Scientist: I have a minibinder and its target, a DUF3127 domain-containing protein from the Bacteroidota/Chlorobiota group.

Target: MSFEIKGKVLKILDEQTGASKNGEWKRKDFVIETAEAYPKKICFSLWNDKIKQLETEAVEIGDEVRVMFNVASREYNGKWYNDITAYQIDNITRKEQEKGGIISPQPENEIINFDILASEEQDDDLPF

Starting design: SYAEELASKAFEDMWKEFELTEKEQEELVDMFGEFMVKQAEKIIEEGESDEEAIVDRLFGILFPYANFYMMLKAEEEAEQQ

Predicted complex (target, then binder):
């Protein structure tokens, strides 16, 4: 069973790695806070290739994201343990900025990065 | 080593809880064994001396990794059908 929730990114934790005969594994956790009347914090784990979404979605602390995730639990010695695993992240803040700022595909000889586009907008607008 | 012994106990309890085959047991240890031994070493260095408490903590640390392994295996089986 999978779920979806929105929240603001509070923390992005350090990546953990390991190696085996069959390859390398990676785990990276991040924390969001929900926008409810009583906000709740949720720590998600990203595994292997899913971690790249933090870069492709340009996730930063403070951004509002939509996280798609699974939950599983297991009992051990009278205690229940929970595992919350994210498999997709949509950056709502980034998508809204792209629509308003027109981050259009540039000619193939240009590499679009966030700092370059932000500088161009600020120079034109001189917001302060 | 003592850390290896404690990590092994957490793996054995995990194998039992997930009812893993011998092949799955070997794969889980291959993937996460070194990491889990390092976690056990850290807990021992913190000064925890209660073996049961250490193993309980190690089980909690291992569970997300075991669950990830089971998800990978389930995806492999679905693709082979």

How does the design sit?

Colleague: Every structure and effect I describe is a model's prediction, plausible but not checked by experiment. Three helices meet a site made mostly of strands. Helix 1 touches the target's Arg74 and Tyr76, helix 2 lies against its Gln16, Ser20, Lys21 and Trp25, and helix 3 runs from its Tyr76 and Tyr81 across to Trp47.

Scientist: The first step swaps binder Asp13 to Tyr and Pro64 to Phe. Asp13 hydrogen-bonds to target Tyr76, while Pro64 grazes target Arg27, Trp47 and Asp83. What happens?

Colleague: Computed binding goes down sharply, so we keep the starting design. The variant cannot be placed reliably, leaving no contacts to show which swap is responsible.

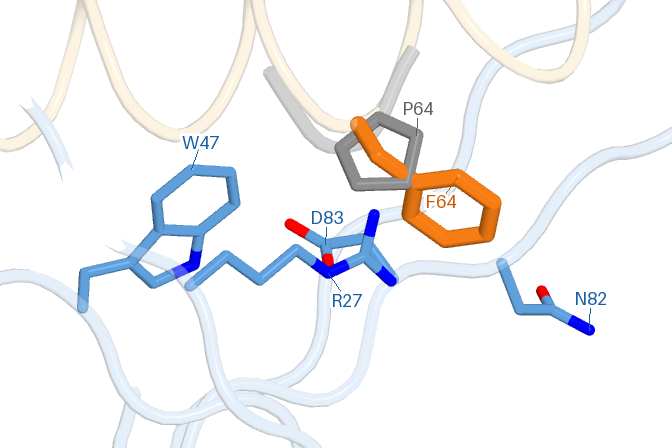
Pro64 to Phe, overlaid on the earlier pose, with the old side chain gray, the new orange, and target Arg27, Trp47, Asn82 and Asp83 blue. Each close-up shows one of several predicted models, with close polar atoms joined by dashes; the discussion ignores those that don't recur across predictions.

Scientist: What about Tyr65 to Met in helix 3? The tyrosine hydrogen-bonds to target Gln16 and Arg27 and rests against Trp25, Arg27 and Trp47.

Colleague: That is expected to help, and it becomes the current lead. Methionine gives up the hydrogen bonds but keeps both tryptophans, and binder Glu17 gains a salt bridge to target Arg74. A flexible, nonpolar chain probably fits those rings better.

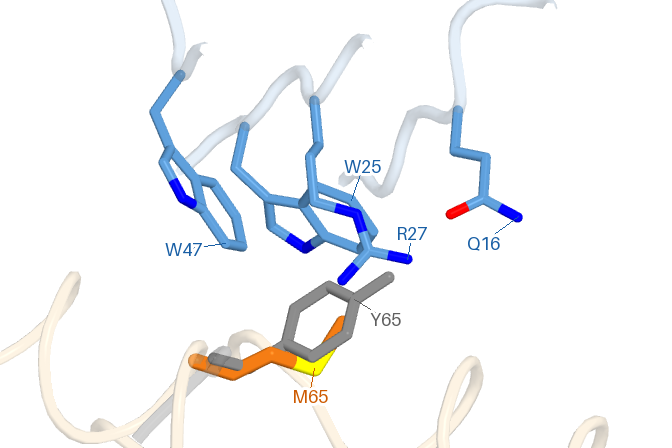
Tyr65 to Met beside target Gln16, Trp25, Arg27 and Trp47.

Scientist: One turn along, Phe68 touches target Trp47 and Asn48. How does Phe68 to Tyr fare?

Colleague: The predicted effect is negative, so Phe68 stays. Tyrosine keeps Trp47 and hydrogen-bonds to Asn48, but that bond may not repay the cost of taking its hydroxyl out of water.

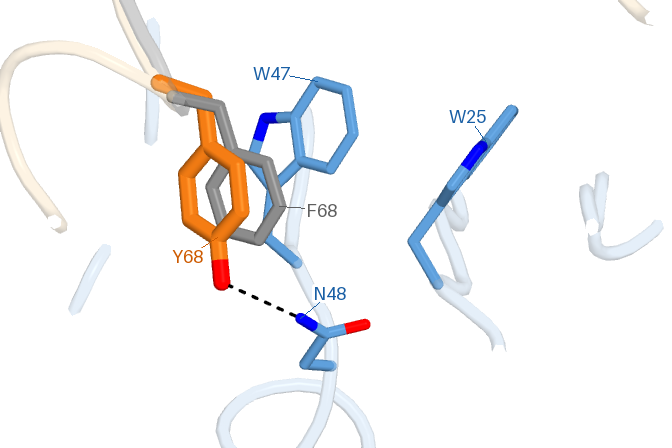
Phe68 to Tyr with target Trp25, Trp47 and Asn48.

Scientist: And Phe63 to Tyr? That helix 3 ring lies across target Ala72 through Arg74 and Tyr81 through Asp83.

Colleague: Computed binding goes up, and the swap joins the current lead. The ring keeps its neighbors and adds a hydrogen bond to the backbone of target Ser73, the likely source of the gain.

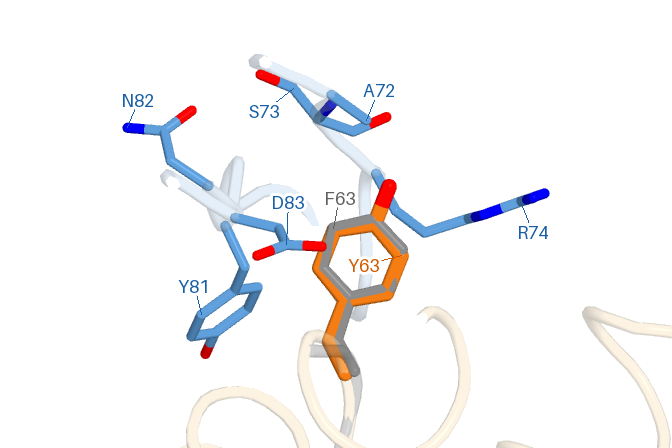
Phe63 to Tyr against target Ser73, Arg74, Tyr81 and Asp83.

Scientist: The next step pairs Tyr63 to Ala, removing that ring, with Gly60 to Trp, where helix 3 just brushes target Tyr81.

Colleague: The pair is expected to hurt badly and is dropped. No dependable pose emerges. Crowding at 60 and lost contacts at 63 are both plausible, but this step cannot separate them.

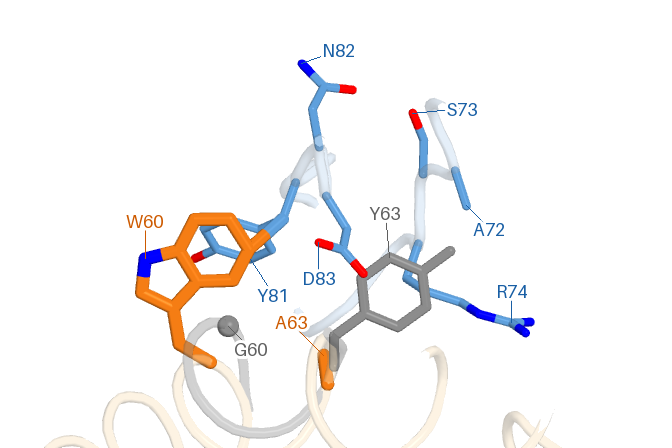
Tyr63 to Ala and Gly60 to Trp near target Ser73, Arg74, Tyr81 and Asp83.

Scientist: Binder Met65 sits against target Trp25 and Trp47. What does Met65 to Pro do?

Colleague: Computed binding goes down, so methionine remains. Proline holds only Trp47, and binder Phe35 loses target Gln16. The compact ring seems too short to span both tryptophans.

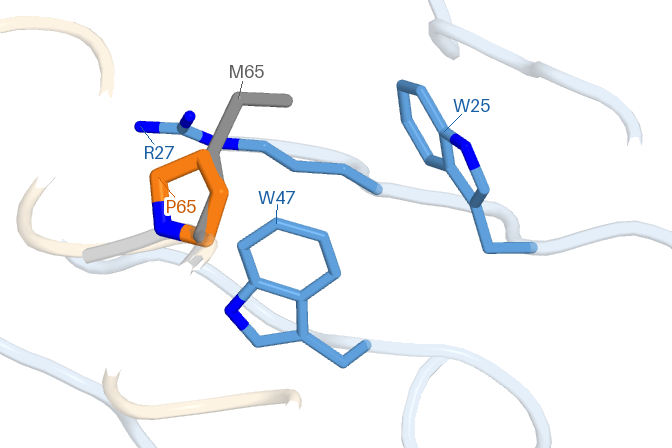
Met65 to Pro beside target Trp25, Arg27 and Trp47.

Scientist: In helix 2, Phe35 leans on target Gln16 and Trp25. What about Phe35 to Arg?

Colleague: It is expected to hurt, and Phe35 is kept. Arginine hydrogen-bonds to the backbone of target Thr17, but neither it nor binder Met65 now rests on Trp25. That patch apparently prefers nonpolar cover.

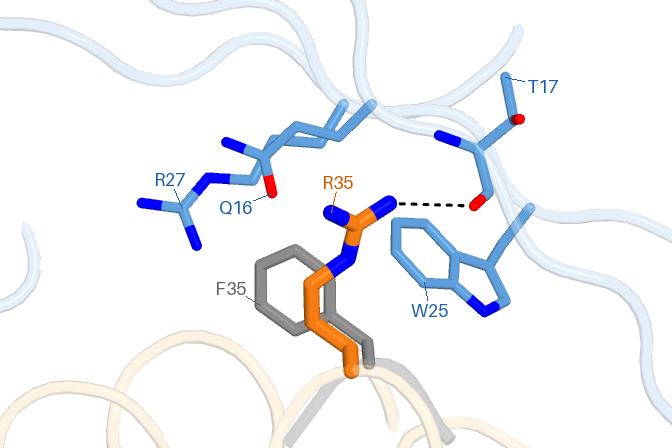
Phe35 to Arg with target Gln16, Thr17, Trp25 and Arg27.

Scientist: Take Asp30 to Gly with Phe59 to Leu. Asp30, in helix 2, touches target Ser20 and Lys21 and bonds to the latter's backbone. Phe59, in helix 3, meets target Arg74, Tyr76 and Tyr81.

Colleague: The predicted effect is strongly negative, and neither is kept. Glycine only skims Ser20, and leucine retains just Tyr81. Binder Asp56 also trades target Tyr76, Asn77 and Tyr81 for a salt bridge with Lys79. Either smaller residue could be to blame.

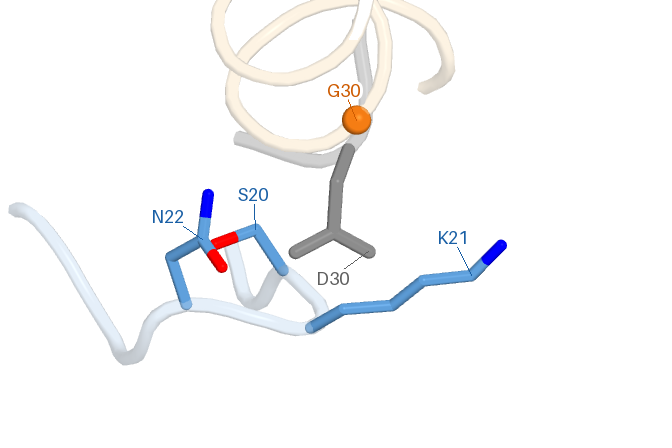
Asp30 to Gly near target Ser20, Lys21 and Asn22.

Scientist: What of Gly60 to Phe alone? The glycine hardly reaches target Tyr81.

Colleague: Computed binding goes far down, so glycine stays. The new ring contacts Tyr81, but binder Asp56 loses its hold on target Tyr76 and Tyr81, and binder Phe59 leaves target Arg74. Bulk here probably wedges the helix away.

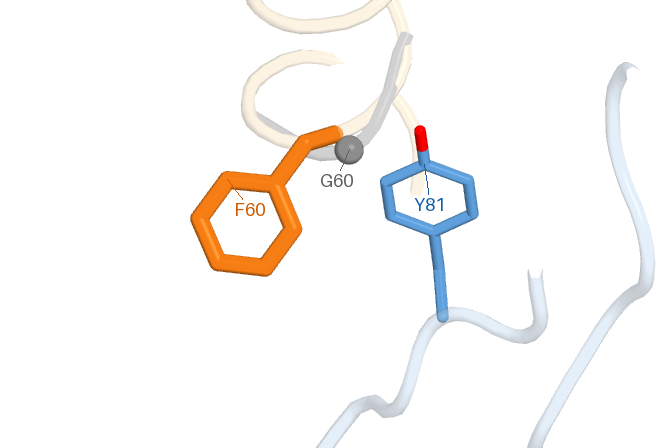
Gly60 to Phe beside target Tyr81.

Scientist: In the current lead, Pro64 rests on target Asp83. How about Pro64 to Trp?

Colleague: That is expected to hurt a great deal and is set aside. Tryptophan touches target Arg27 and Asp83 and bonds to the Asn82 backbone, yet binder Phe59 loses target Tyr81 and binder Tyr63 loses Asn82. The large ring may unseat its neighbors.

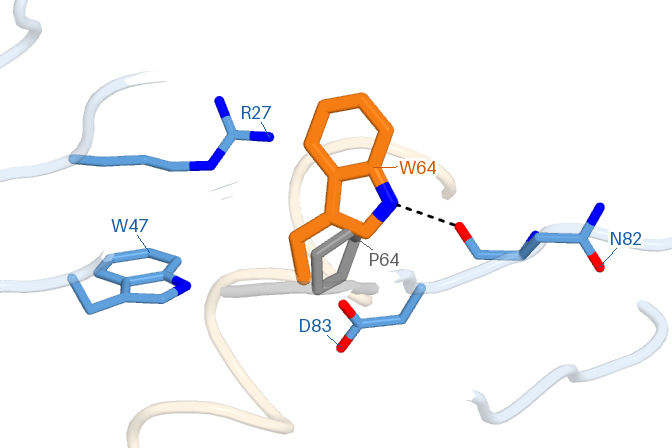
Pro64 to Trp among target Arg27, Trp47, Asn82 and Asp83.

Scientist: And Tyr63 to Asp, replacing the broad ring contact and the bond to target Ser73?

Colleague: Computed binding is essentially unchanged, and the current lead keeps tyrosine. Aspartate forms a salt bridge with target Arg74, which binder Asn67 now hydrogen-bonds to as well. Polar contacts can apparently make up for the ring.

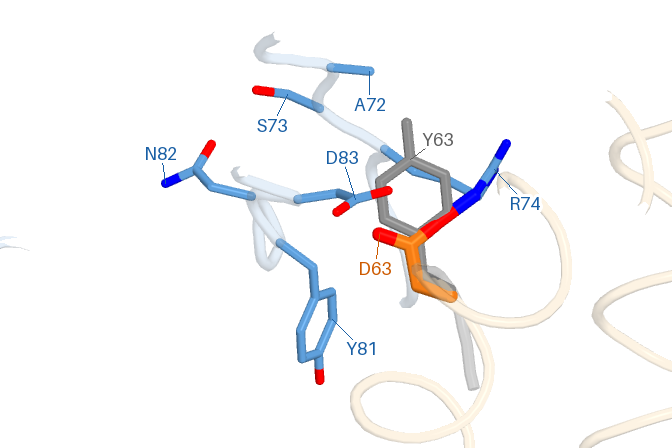
Tyr63 to Asp with target Ser73, Arg74, Tyr81 and Asp83.

Scientist: This step combines Phe32 to Val and Pro64 to Asn. Phe32, in helix 2, touches target Trp25 and Trp47, and Pro64 touches target Asp83.

Colleague: Together they have a large negative predicted effect, so both are dropped. Valine reaches only Trp25, and asparagine exchanges the Asp83 contact for a bond to target Asn82's backbone. Binder Met31 also stops lying against Trp25. Thinner tryptophan cover, the missing proline or both may explain it.

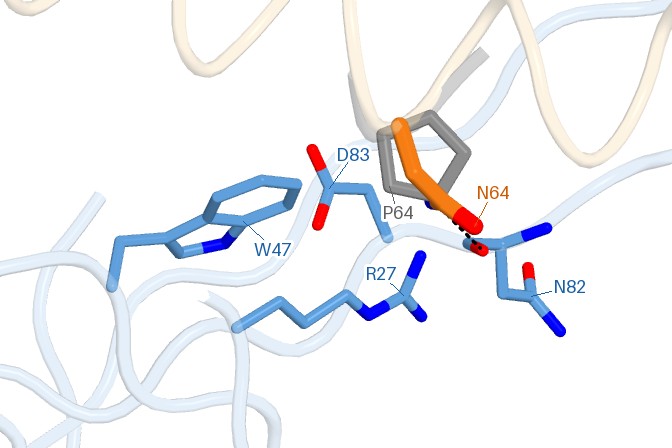
Pro64 to Asn near target Arg27, Trp47, Asn82 and Asp83.

Scientist: In helix 1, what about Glu17 to Gln with Phe18 to Met? Glu17 has its salt bridge to target Arg74, while Phe18 makes no lasting contact.

Colleague: The predicted effect is positive, and both enter the current lead. Glutamine hydrogen-bonds to Arg74 and to target Glu75's backbone, methionine grazes Arg74, and binder Val55 gains target Tyr76. The new contacts may outweigh the salt bridge, though neither swap can be credited alone.

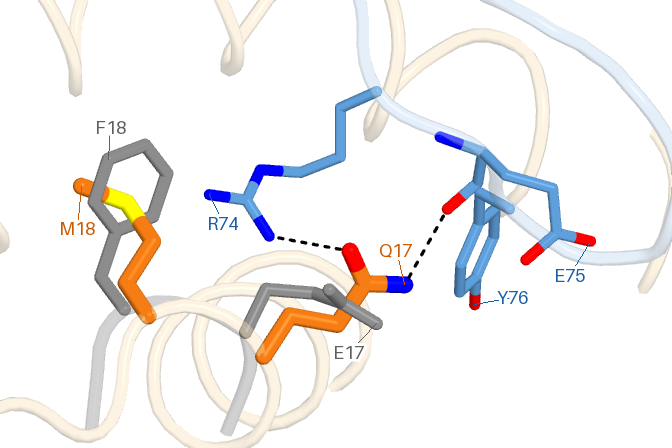
Glu17 to Gln and Phe18 to Met beside target Arg74, Glu75 and Tyr76.

Scientist: Binder Phe59 contacts target Arg74, Tyr76 and Tyr81. What comes of Phe59 to Trp?

Colleague: The predicted effect is about neutral, so Phe59 stays. Tryptophan keeps the same partners, while binder Val55 and Asp56 slip off Tyr76. The larger ring seems tolerated without adding anything overall.

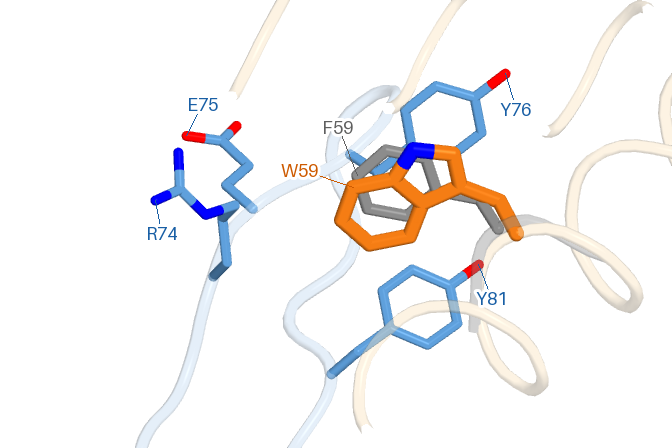
Phe59 to Trp with target Arg74, Glu75, Tyr76 and Tyr81.

Scientist: And Tyr63 to Asn? The tyrosine still spans both target strands and bonds to Ser73 there.

Colleague: Computed binding goes up, making this the current lead. Asparagine hydrogen-bonds to target Arg74 and the backbone of Tyr81. Binder Met14 and Asn67 also engage Arg74, although binder Gln17 loses its bond there. Well-placed hydrogen bonds likely matter more at 63 than a ring does.

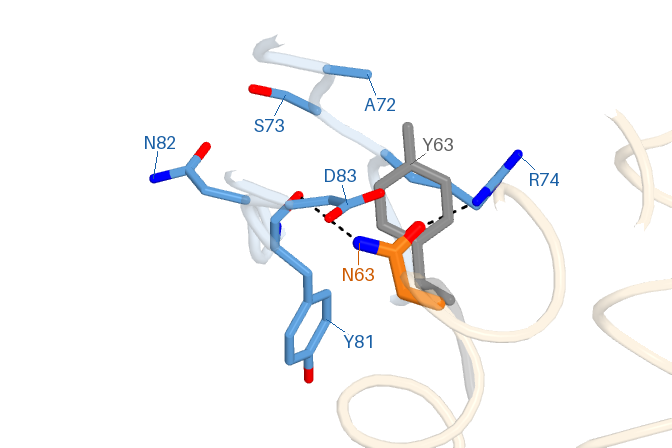
Tyr63 to Asn against target Ser73, Arg74, Tyr81 and Asp83.

Scientist: On this background, what does Gly60 to Phe do? The glycine still only brushes target Tyr81.

Colleague: It is expected to hurt severely, and glycine is retained. The ring meets Tyr81, but binder Phe59 and Asp56 lose their contacts with it, and binder Val55 leaves target Tyr76. Crowding again seems likely.

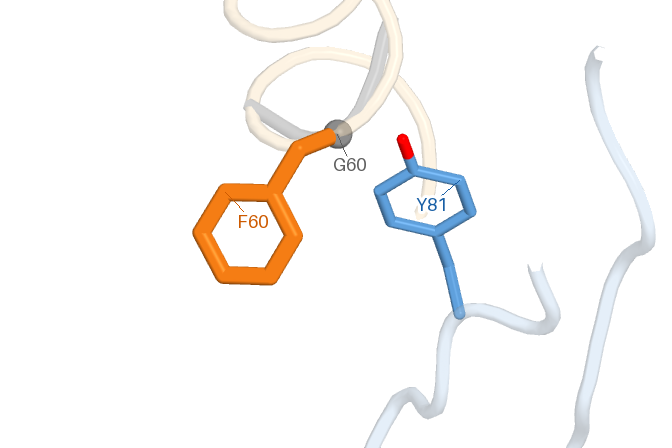
Gly60 to Phe beside target Tyr81, with the old binder overlaid on the new pose.

Scientist: Which design comes out best overall?

Colleague: The one carrying Glu17 to Gln, Phe18 to Met, Phe63 to Asn and Tyr65 to Met. Its computed binding is far above the start's, and its interface is confidently modelled.

Final design: SYAEELASKAFEDMWKQMELTEKEQEELVDMFGEFMVKQAEKIIEEGESDEEAIVDRLFGILNPMANFYMMLKAEEEAEQQ

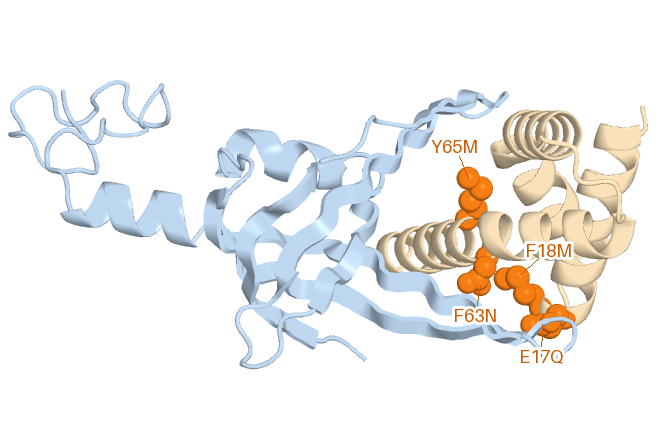
The final complex, with the target pale blue, the binder pale orange and the side chains changed from the start as orange spheres.

Scientist: So what does this target want from a binder?

Colleague: The predictions favor nonpolar cover for target Trp25 and Trp47, supplied by binder Met31, Phe32, Phe35, Met65 and Phe68. Around target Arg74, Tyr76 and Tyr81, they favor an aromatic at binder position 59 and a hydrogen-bonding residue at 63, with asparagine the best tried, plus Gln17 and Met18 as a pair. Binder Asp13, Asp30, Asp56 and Asn67 add polar contacts, though none is tested alone.

They also favor keeping the binder's Gly60 and Pro64, and avoiding bulky rings at either, arginine at 35, proline at 65 and tyrosine at 68. A new contact tends to be a poor trade when it pulls neighboring residues off the target's aromatic rings.